# Redesigning a minibinder for a Paenibacillus melissococcoides transcriptional regulator

Target, possibly a single domain of the regulator: MIYVDESTVKVGKVVLPGLFKSLEIKEDARVEEQEIEGKAARPKQATGYEDAKVTLELILEDGPKLTKLQKLAVIQKLFRKPGQARPVMHTIVNEHTAARGISKVIFKNLVTKEQSKNSAMTVSIEFWQYGTVKIVASKKSSKKKE

Starting binder: HDEERDKRLREADKRFLESMLAALQEWLEEAEREMEEAKKGGDEEEAEEAREMKEEIEAMMGLFEDFLKALD

Backbone model:
């Protein structure tokens, strides 16, 4: 039996190290309720979309020539290079993000978990879609469209 | 079972290392452009910093090439 359970994630030019564990992509529409004085009903106003969030989990293990910590050090440099004051945009290439129209991200969160009974390390990475501008709702109404 | 996991690990490491060489090549080209631009602008300190970065990138490329060969 052959397990084909690989989802390669490339960030910039780097194919992320480690064994694929899981990928989650979350998108939310931003919908606000408005309170109208004297009315019980609360109409909704769509104001845009939240940044998409991509959560990736990887398993890092020692290989013959590469340790899990060496692999982690590269992920750390992608997250934050020495001297980098703020997150930068990266391209992301993966079949699932591509299907969701996500190609540019920033690293939002990097979590590592080491357990005494497990030689493998879990790395959890959260990316946020880059380039989404928060839109302050100023539309007066929805126009009927084409 | 263990053989399949070892194969997955070796393949993942190989893809990672091959991509690192490509990333380092791109960084080398950028450092060379920055060095050339600094020389044209007469900024000796910036040109020297770019040259030092180029040398560091070249050393990393050699190291990663050795790691990739060791995976075979």
């Amino acid at each position: 039996m052959i397990y084909v359970d690989e989802s390669t994630v490339k960030v910039g030019k780097v194919v992320l190290p480690g064994l694929f564990k899981s990928l989650e992509i979350k998108e939310d529409a931003r919908v606000e309720e408005q309170e109208i004085e004297g009315k019980a009903a609360r109409p909704k106003q769509a104001t845009g979309y939240e940044d998409a969030k991509v959560t990736l989990e990887l398993i890092l293990e020692d290989g013959p020539k590469l340790t899990k910590l060496q692999k982690l050090a590269v992920i750390q440099k992608l997250f934050r290079k020495p001297g980098q004051a703020r997150p930068v945009m990266h391209t992301i290439v993966n079949e699932h993000t591509a299907a969701r129209g996500i190609s540019k991200v920033i690293f939002k969160n990097l979590v590592t978990k080491e357990q005494s009974k497990n030689s493998a390390m879990t790395v959890s990475i959260e990316f946020w879609q880059y380039g989404t501008v928060k839109i302050v709702a100023s539309k007066k109404s929805s126009k009927k469209k084409e | 079972h263990d053989e399949e996991r070892d194969k997955r690990l070796r393949e993942a490491d190989k893809r990672f290392l091959e991509s690192m060489l490509a990333a380092l090549q791109e960084w080398l080209e950028e450092a060379e452009r920055e060095m050339e631009e600094a020389k044209k602008g007469g900024d000796e300190e910036e040109a020297e910093e770019a040259r030092e970065m180029k040398e560091e990138i070249e050393a990393m490329m050699g190291l990663f090439e050795d790691f990739l060969k060791a995976l075979d």

All structures and changes in binding described here come from computer prediction, with nothing measured in the lab.

## Trial 1: L9Y + F16I + A70V

This combination is expected to reduce affinity sharply, and it yields no reliable bound structure. In the starting binder, L9 rests against the target's E61 and A70 against its K65, while F16, on the first helix, nestles among target V14, P17, L66 and V74. Isoleucine may fill that hydrophobic patch less well than a flat ring, though any of the changes could be responsible.

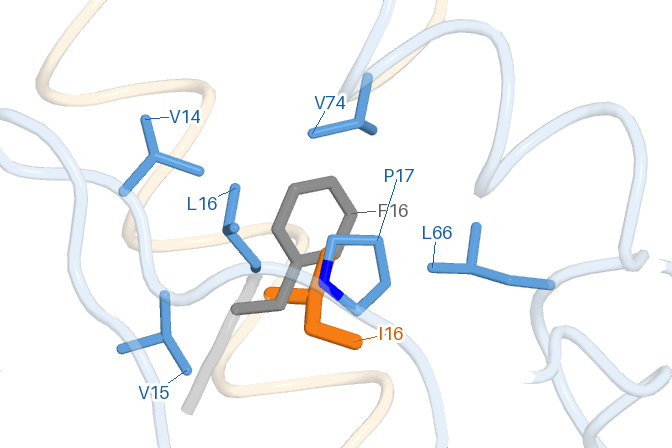
F16I beside target V14, P17, L66 and V74, with the old side chain in gray, the new one in orange and target residues in blue. These views use one predicted model apiece and draw its polar contacts as dashes; the description keeps to bonds found in a majority of the models.

## Trial 2: A22R + E26K + F67L

Predicted affinity is lower. The binder's A22 grazed the target's K13, but arginine finds no lasting partner. Binder position 26 still touches K13, now placing like charges together, which may be unfavorable. On the second helix, binder position 67 trades target L66 for K65, giving up a hydrophobic pairing.

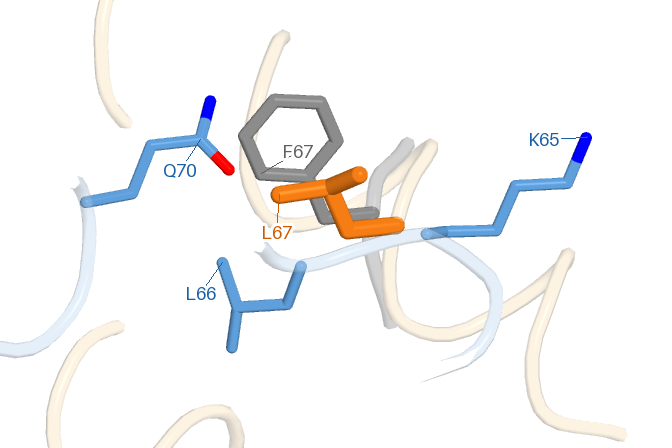
F67L with target K65, L66 and Q70.

## Trial 3: F16E + A23R

The result is a far poorer predicted binder, with no dependable placement on the target. Glutamate puts a charge where the binder's F16 met nonpolar side chains, probably a costly swap. Arginine adds bulk and positive charge where binder A23 only brushed target K13 and V14.

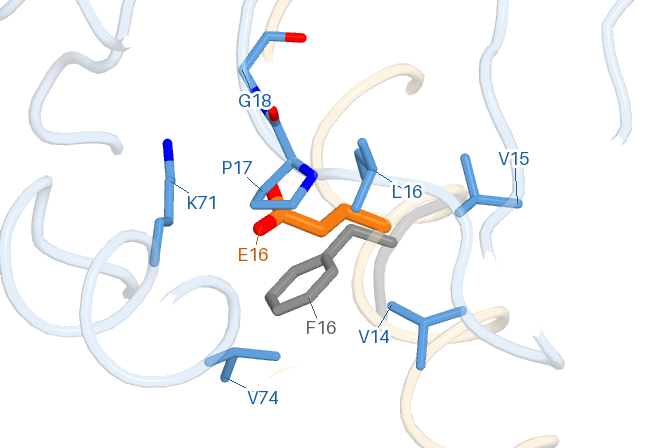
F16E overlaid on the earlier design's pose, near target V14, P17 and V74.

## Trial 4: R8Y + A12I + D13Q

A large predicted loss follows, and the bound arrangement becomes uncertain. The binder's R8 lay against target L19, its A12 skimmed target G18, and its D13 formed a salt bridge with target K71. Neutral glutamine cannot keep that charge pairing, one plausible cause among several.

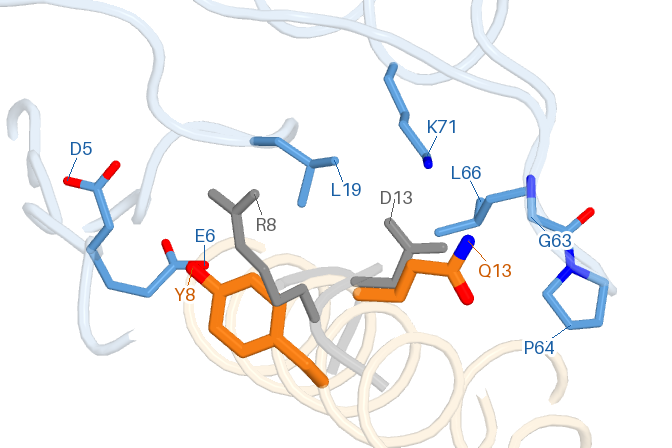
D13Q and R8Y overlaid on the earlier design's pose, near target L19, L66 and K71.

## Trial 5: D13E + E26P

Predicted affinity is essentially unchanged. The binder's longer E13 keeps the salt bridge to target K71, lies along the G63 to L66 loop and hydrogen-bonds to the backbone of K65 and L66. Binder P26 still touches target K13, but proline tends to strain a helix, which might cancel any benefit. The starting design remains the current lead.

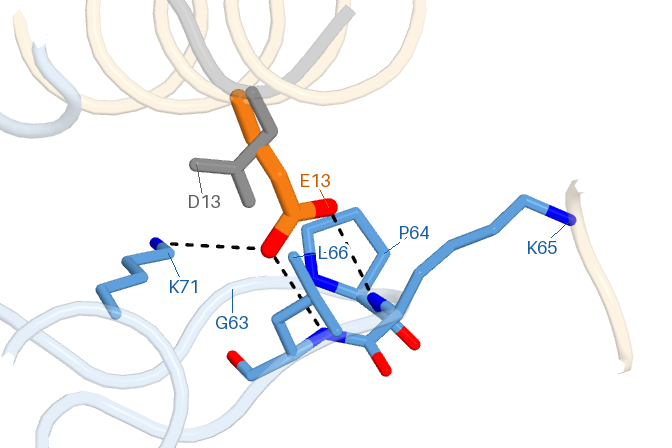
D13E with the target's G63 to L66 loop and K71.

## Trial 6: E11L + G41A + F67Y

This variant is expected to be a stronger binder and becomes the current lead, carrying all three changes forward. The binder's Y67 keeps the contact that phenylalanine made with target L66 and also reaches K65. Tyrosine's ring and polar tip may suit this partly nonpolar, partly charged loop. Binder positions 11 and 41 have no persistent target contact before or after, though leucine and alanine could help by stabilizing the first helix.

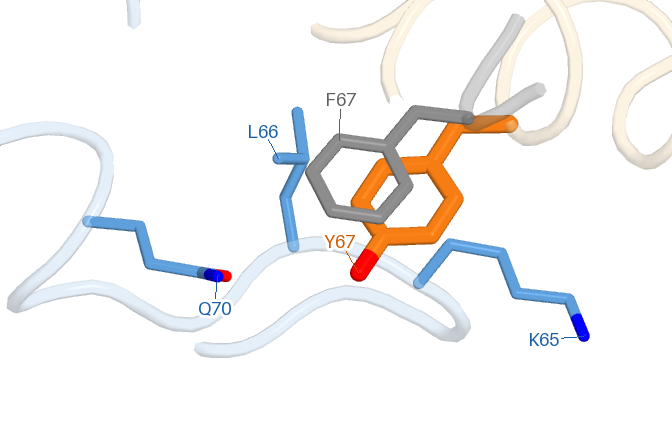
F67Y with target K65, L66 and Q70.

## Trial 7: A12S + S19Q + A22D

There is no clear predicted gain or loss, so the current lead stays. Like the serine it replaces, binder Q19 sits against target V14 and V15 and hydrogen-bonds to the V15 backbone. Binder S12 loses alanine's faint contacts, and D22 still only grazes target K13. The binder also shifts, its F16 leaving target L66 for K71.

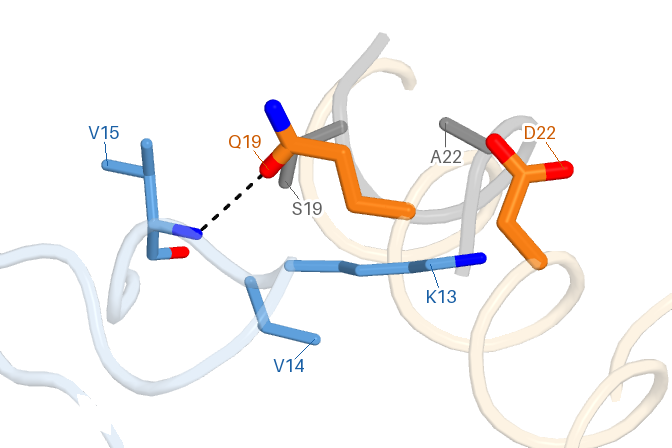
S19Q and A22D with target K13, V14 and V15.

## Trial 8: S19Q + E44P + M60L

Predicted affinity is much lower, and no convincing complex emerges. Neither E44 nor M60, both on the binder's second helix, had a stable target contact. Since S19Q was tolerated in trial 7, suspicion falls on its companions, especially a proline that could disrupt the helix.

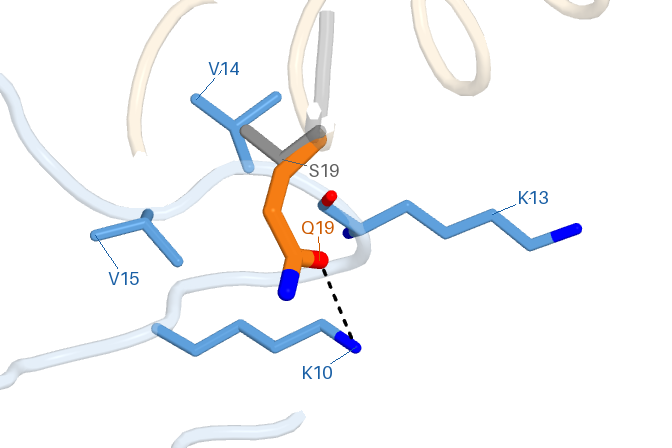
S19Q with target K10, K13, V14 and V15.

## Trial 9: R8W + R15F + F16V

These changes are expected to reduce affinity greatly. The binder's R8 had touched target L19 and hydrogen-bonded to the backbone of F20, and its R15 had brushed target T8 and V15. Neither aromatic replacement holds on to the target. Binder V16 contacts target V15, P17 and V74 but loses V14 and L66, suggesting that valine is too small to span the patch.

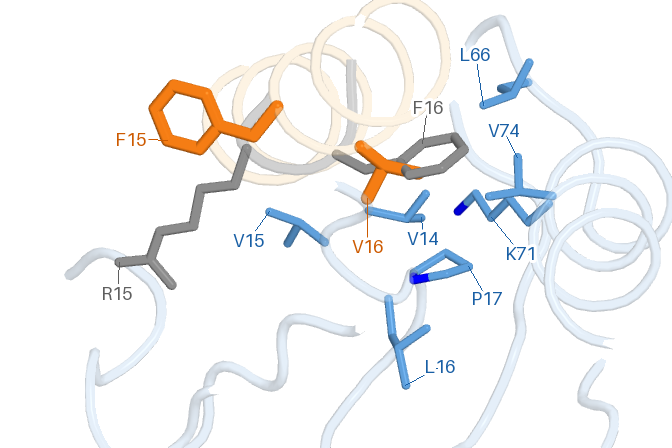
F16V and R15F with target V14, V15, P17, L66 and V74.

## Trial 10: R15M + L17I + E30M

The variant is expected to bind about as well as the current lead and is not kept. Binder M15 settles against target Y3 and T8, firming up arginine's glancing contact, and I17 preserves leucine's contact with target L66. Binder M30, however, gives up glutamate's salt bridge to target K81. The new packing and lost charge pair may offset each other.

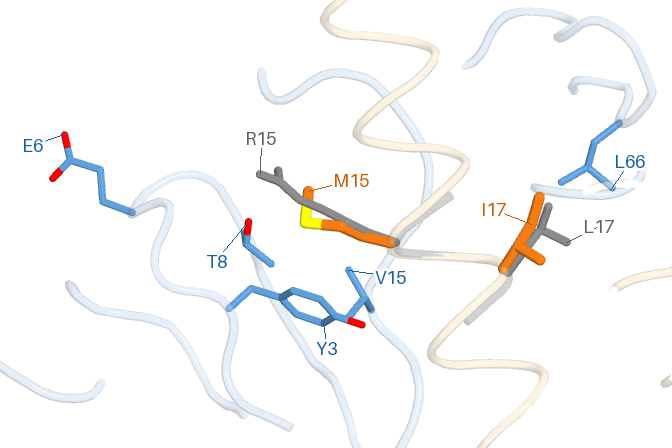
R15M and L17I with target Y3, T8, V15 and L66.

## Trial 11: R8F + L9D + W27R

The predicted loss is large, with no trustworthy binding position. The binder's W27 had lain against target K77 and L78, where arginine would put a positive charge by a lysine. Binder D9 introduces an acid near target E61 and D62, and F8 removes the side chain that engaged target L19 and F20. Any of these could contribute.

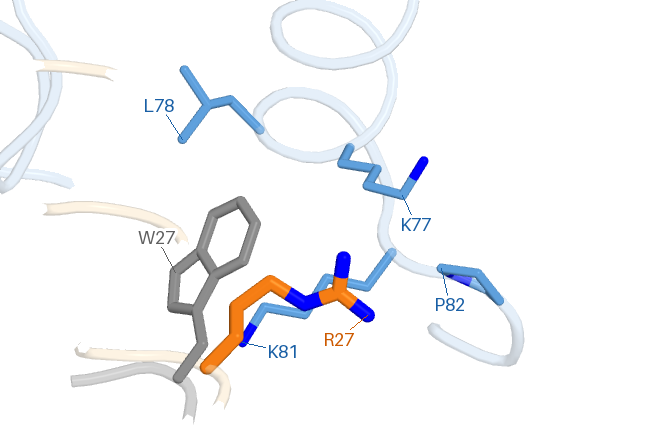
W27R overlaid on the earlier design's pose, near target K77, L78, K81 and P82.

## Trial 12: S19Q + A70P

This pair makes a poorer predicted binder. Here the binder's Q19 touches only target V15, without serine's backbone hydrogen bond or V14 contact, and P70 loses alanine's light touch on target K65. Glutamine kept the hydrogen bond in trial 7, so its effect seems to depend on context, perhaps including proline distorting the second helix.

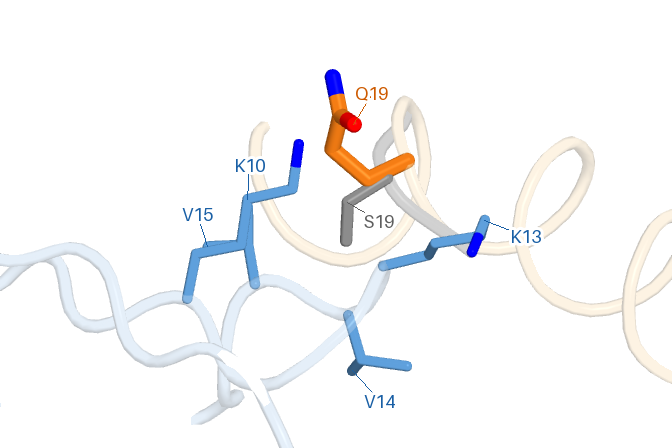
S19Q with target K10, K13, V14 and V15.

## Trial 13: L9V + S19A + A23R

A much weaker binder is expected, and its position on the target is unresolved. Valine shortens binder L9, which only skimmed the target around E61 to G63. Alanine removes the hydroxyl from binder S19, the residue bonded to the target's V15 backbone. As in trial 3, binder R23 may sit poorly beside target K13, though neither trial isolates it.

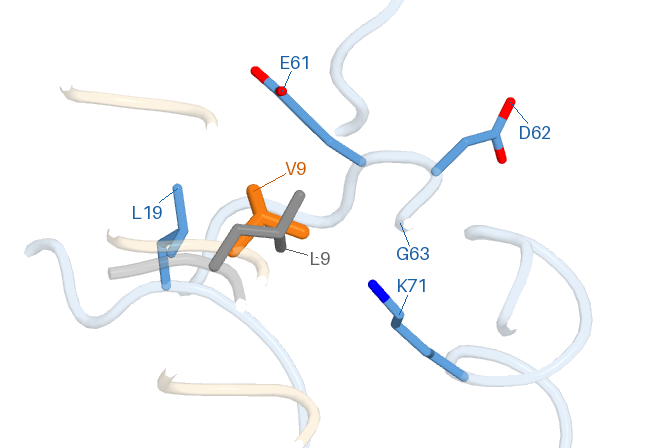
L9V with target L19, E61, D62, G63 and K71.

## Trial 14: L9M + A12S + A23E

This set is expected to enhance affinity substantially, and all three changes enter the new current lead. Where alanine made only fleeting contact, binder E23 hydrogen-bonds to the backbone of target K13 and presses against V14. Binder M9 and S12 touch the target only lightly, while D13 and F16 gain packing against target K71. E23 is the likeliest contributor, since an acid can accept a backbone hydrogen bond and suits a lysine-bearing loop, but it is not tested alone.

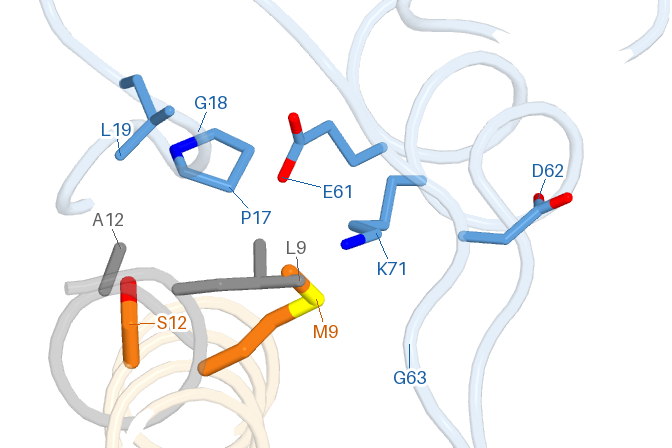
L9M and A12S with target P17, G18, L19, E61 and K71.

## Trial 15: M20F + W27D

Predicted affinity falls steeply, leaving no credible bound structure. The binder's flexible M20 fitted against target V14 and V74, where a rigid ring may crowd the interface. Its W27 covered target L78, K81 and P82, a surface that a small aspartate is unlikely to match.

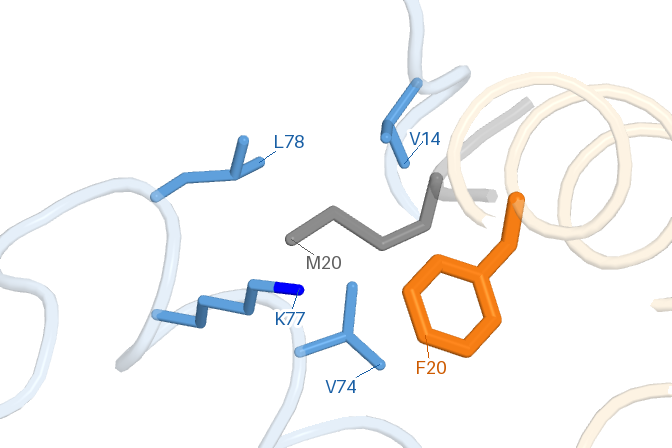
M20F with target V14, V74, K77 and L78.

## Trial 16: S12T + D66S

The outcome is a predicted gain, and the variant becomes the current lead with both changes. Binder S12 only brushed target P17 and G18, whereas T12 sits firmly against P17, plausibly through its extra methyl group. Binder position 66 has no lasting target contact as either residue, but nearby F64 now meets target K77, so an indirect contribution is possible.

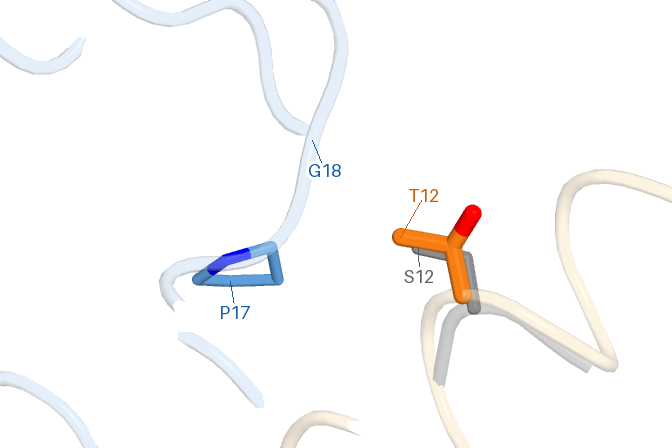
S12T with target P17 and G18.

## Trial 17: D6V + F16Y + A22E

The design is a much poorer predicted binder and cannot be placed reliably. The binder's F16 was surrounded by target V14, L16, P17, K71, V74 and I75, a pocket that may have no room or partner for tyrosine's hydroxyl. Binder D6 had rested on target P64 and A22 had grazed K13, so those changes could also matter.

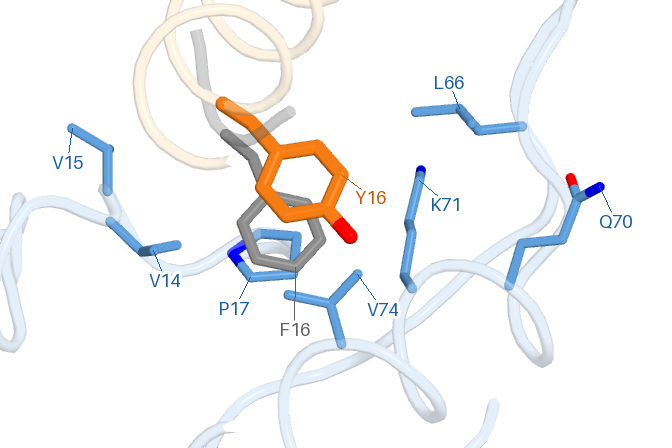
F16Y with target V14, P17, K71 and V74.

## Trial 18: E23P + M53K + E56R

Predicted affinity is far lower. Binder P23 touches target K13 and V14 but loses glutamate's backbone hydrogen bond and may bend the helix. On the binder's second helix, M53 had contacted target P82 and G83, and E56 had contacted P82. Both basic replacements disengage, perhaps repelled by target K81. The binder shifts, and its D13 loses packing against target L66 and K71.

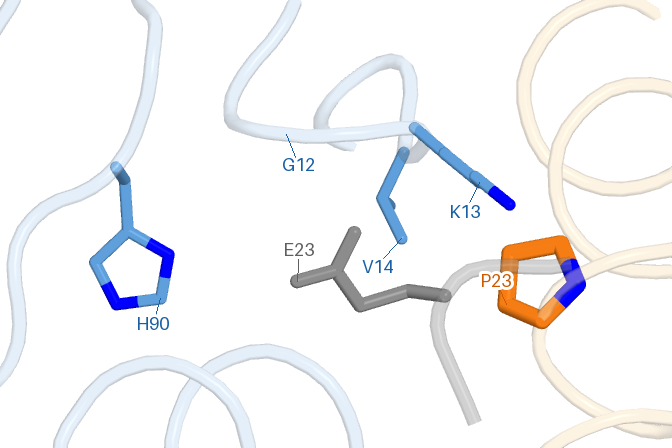
E23P with target G12, K13, V14 and H90.

## The final design and what this target wants

The best design comes from trial 16. It carries L9M + E11L + A12T + A23E + G41A + D66S + F67Y, has a confidently modelled interface and is expected to bind much more strongly than the starting design.

Final binder: HDEERDKRMRLTDKRFLESMLAELQEWLEEAEREMEEAKKAGDEEEAEEAREMKEEIEAMMGLFESYLKALD

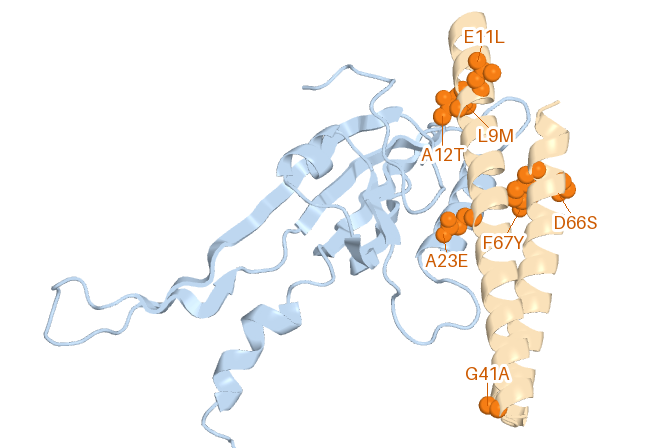
The final complex, with the target in pale blue, the binder in pale orange and side chains that differ from the start as orange spheres.

The predictions favor a hydrophobic core on the binder's first helix. Phenylalanine at 16 fits between the target's V14 to P17 loop and the helix bearing V74, methionine at 20 spans target V14 to L78, and tryptophan at 27 covers target L78 to P82. Every variant that replaced one of these suffered a large predicted loss, though always alongside other changes.

Around that core, they favor acids at binder positions 13, 26 and 30, facing target K71, K13 and K81, although the last can be traded away. Binder S19 and E23 supply hydrogen bonds to the backbone of the target's K13 to V15 loop, and a small threonine at 12 meets target P17. On the binder's second helix, tyrosine at 67 lies against target L66, Q70 and V74, supported by M53, E56, M60 and F64 near target K77 and P82.

The predictions argue against altering the core, adding positive charge beside the target's lysines or putting proline in the binder's helices. They also suggest that extra contacts alone are not enough, especially when they come at the price of a salt bridge or an intact helix.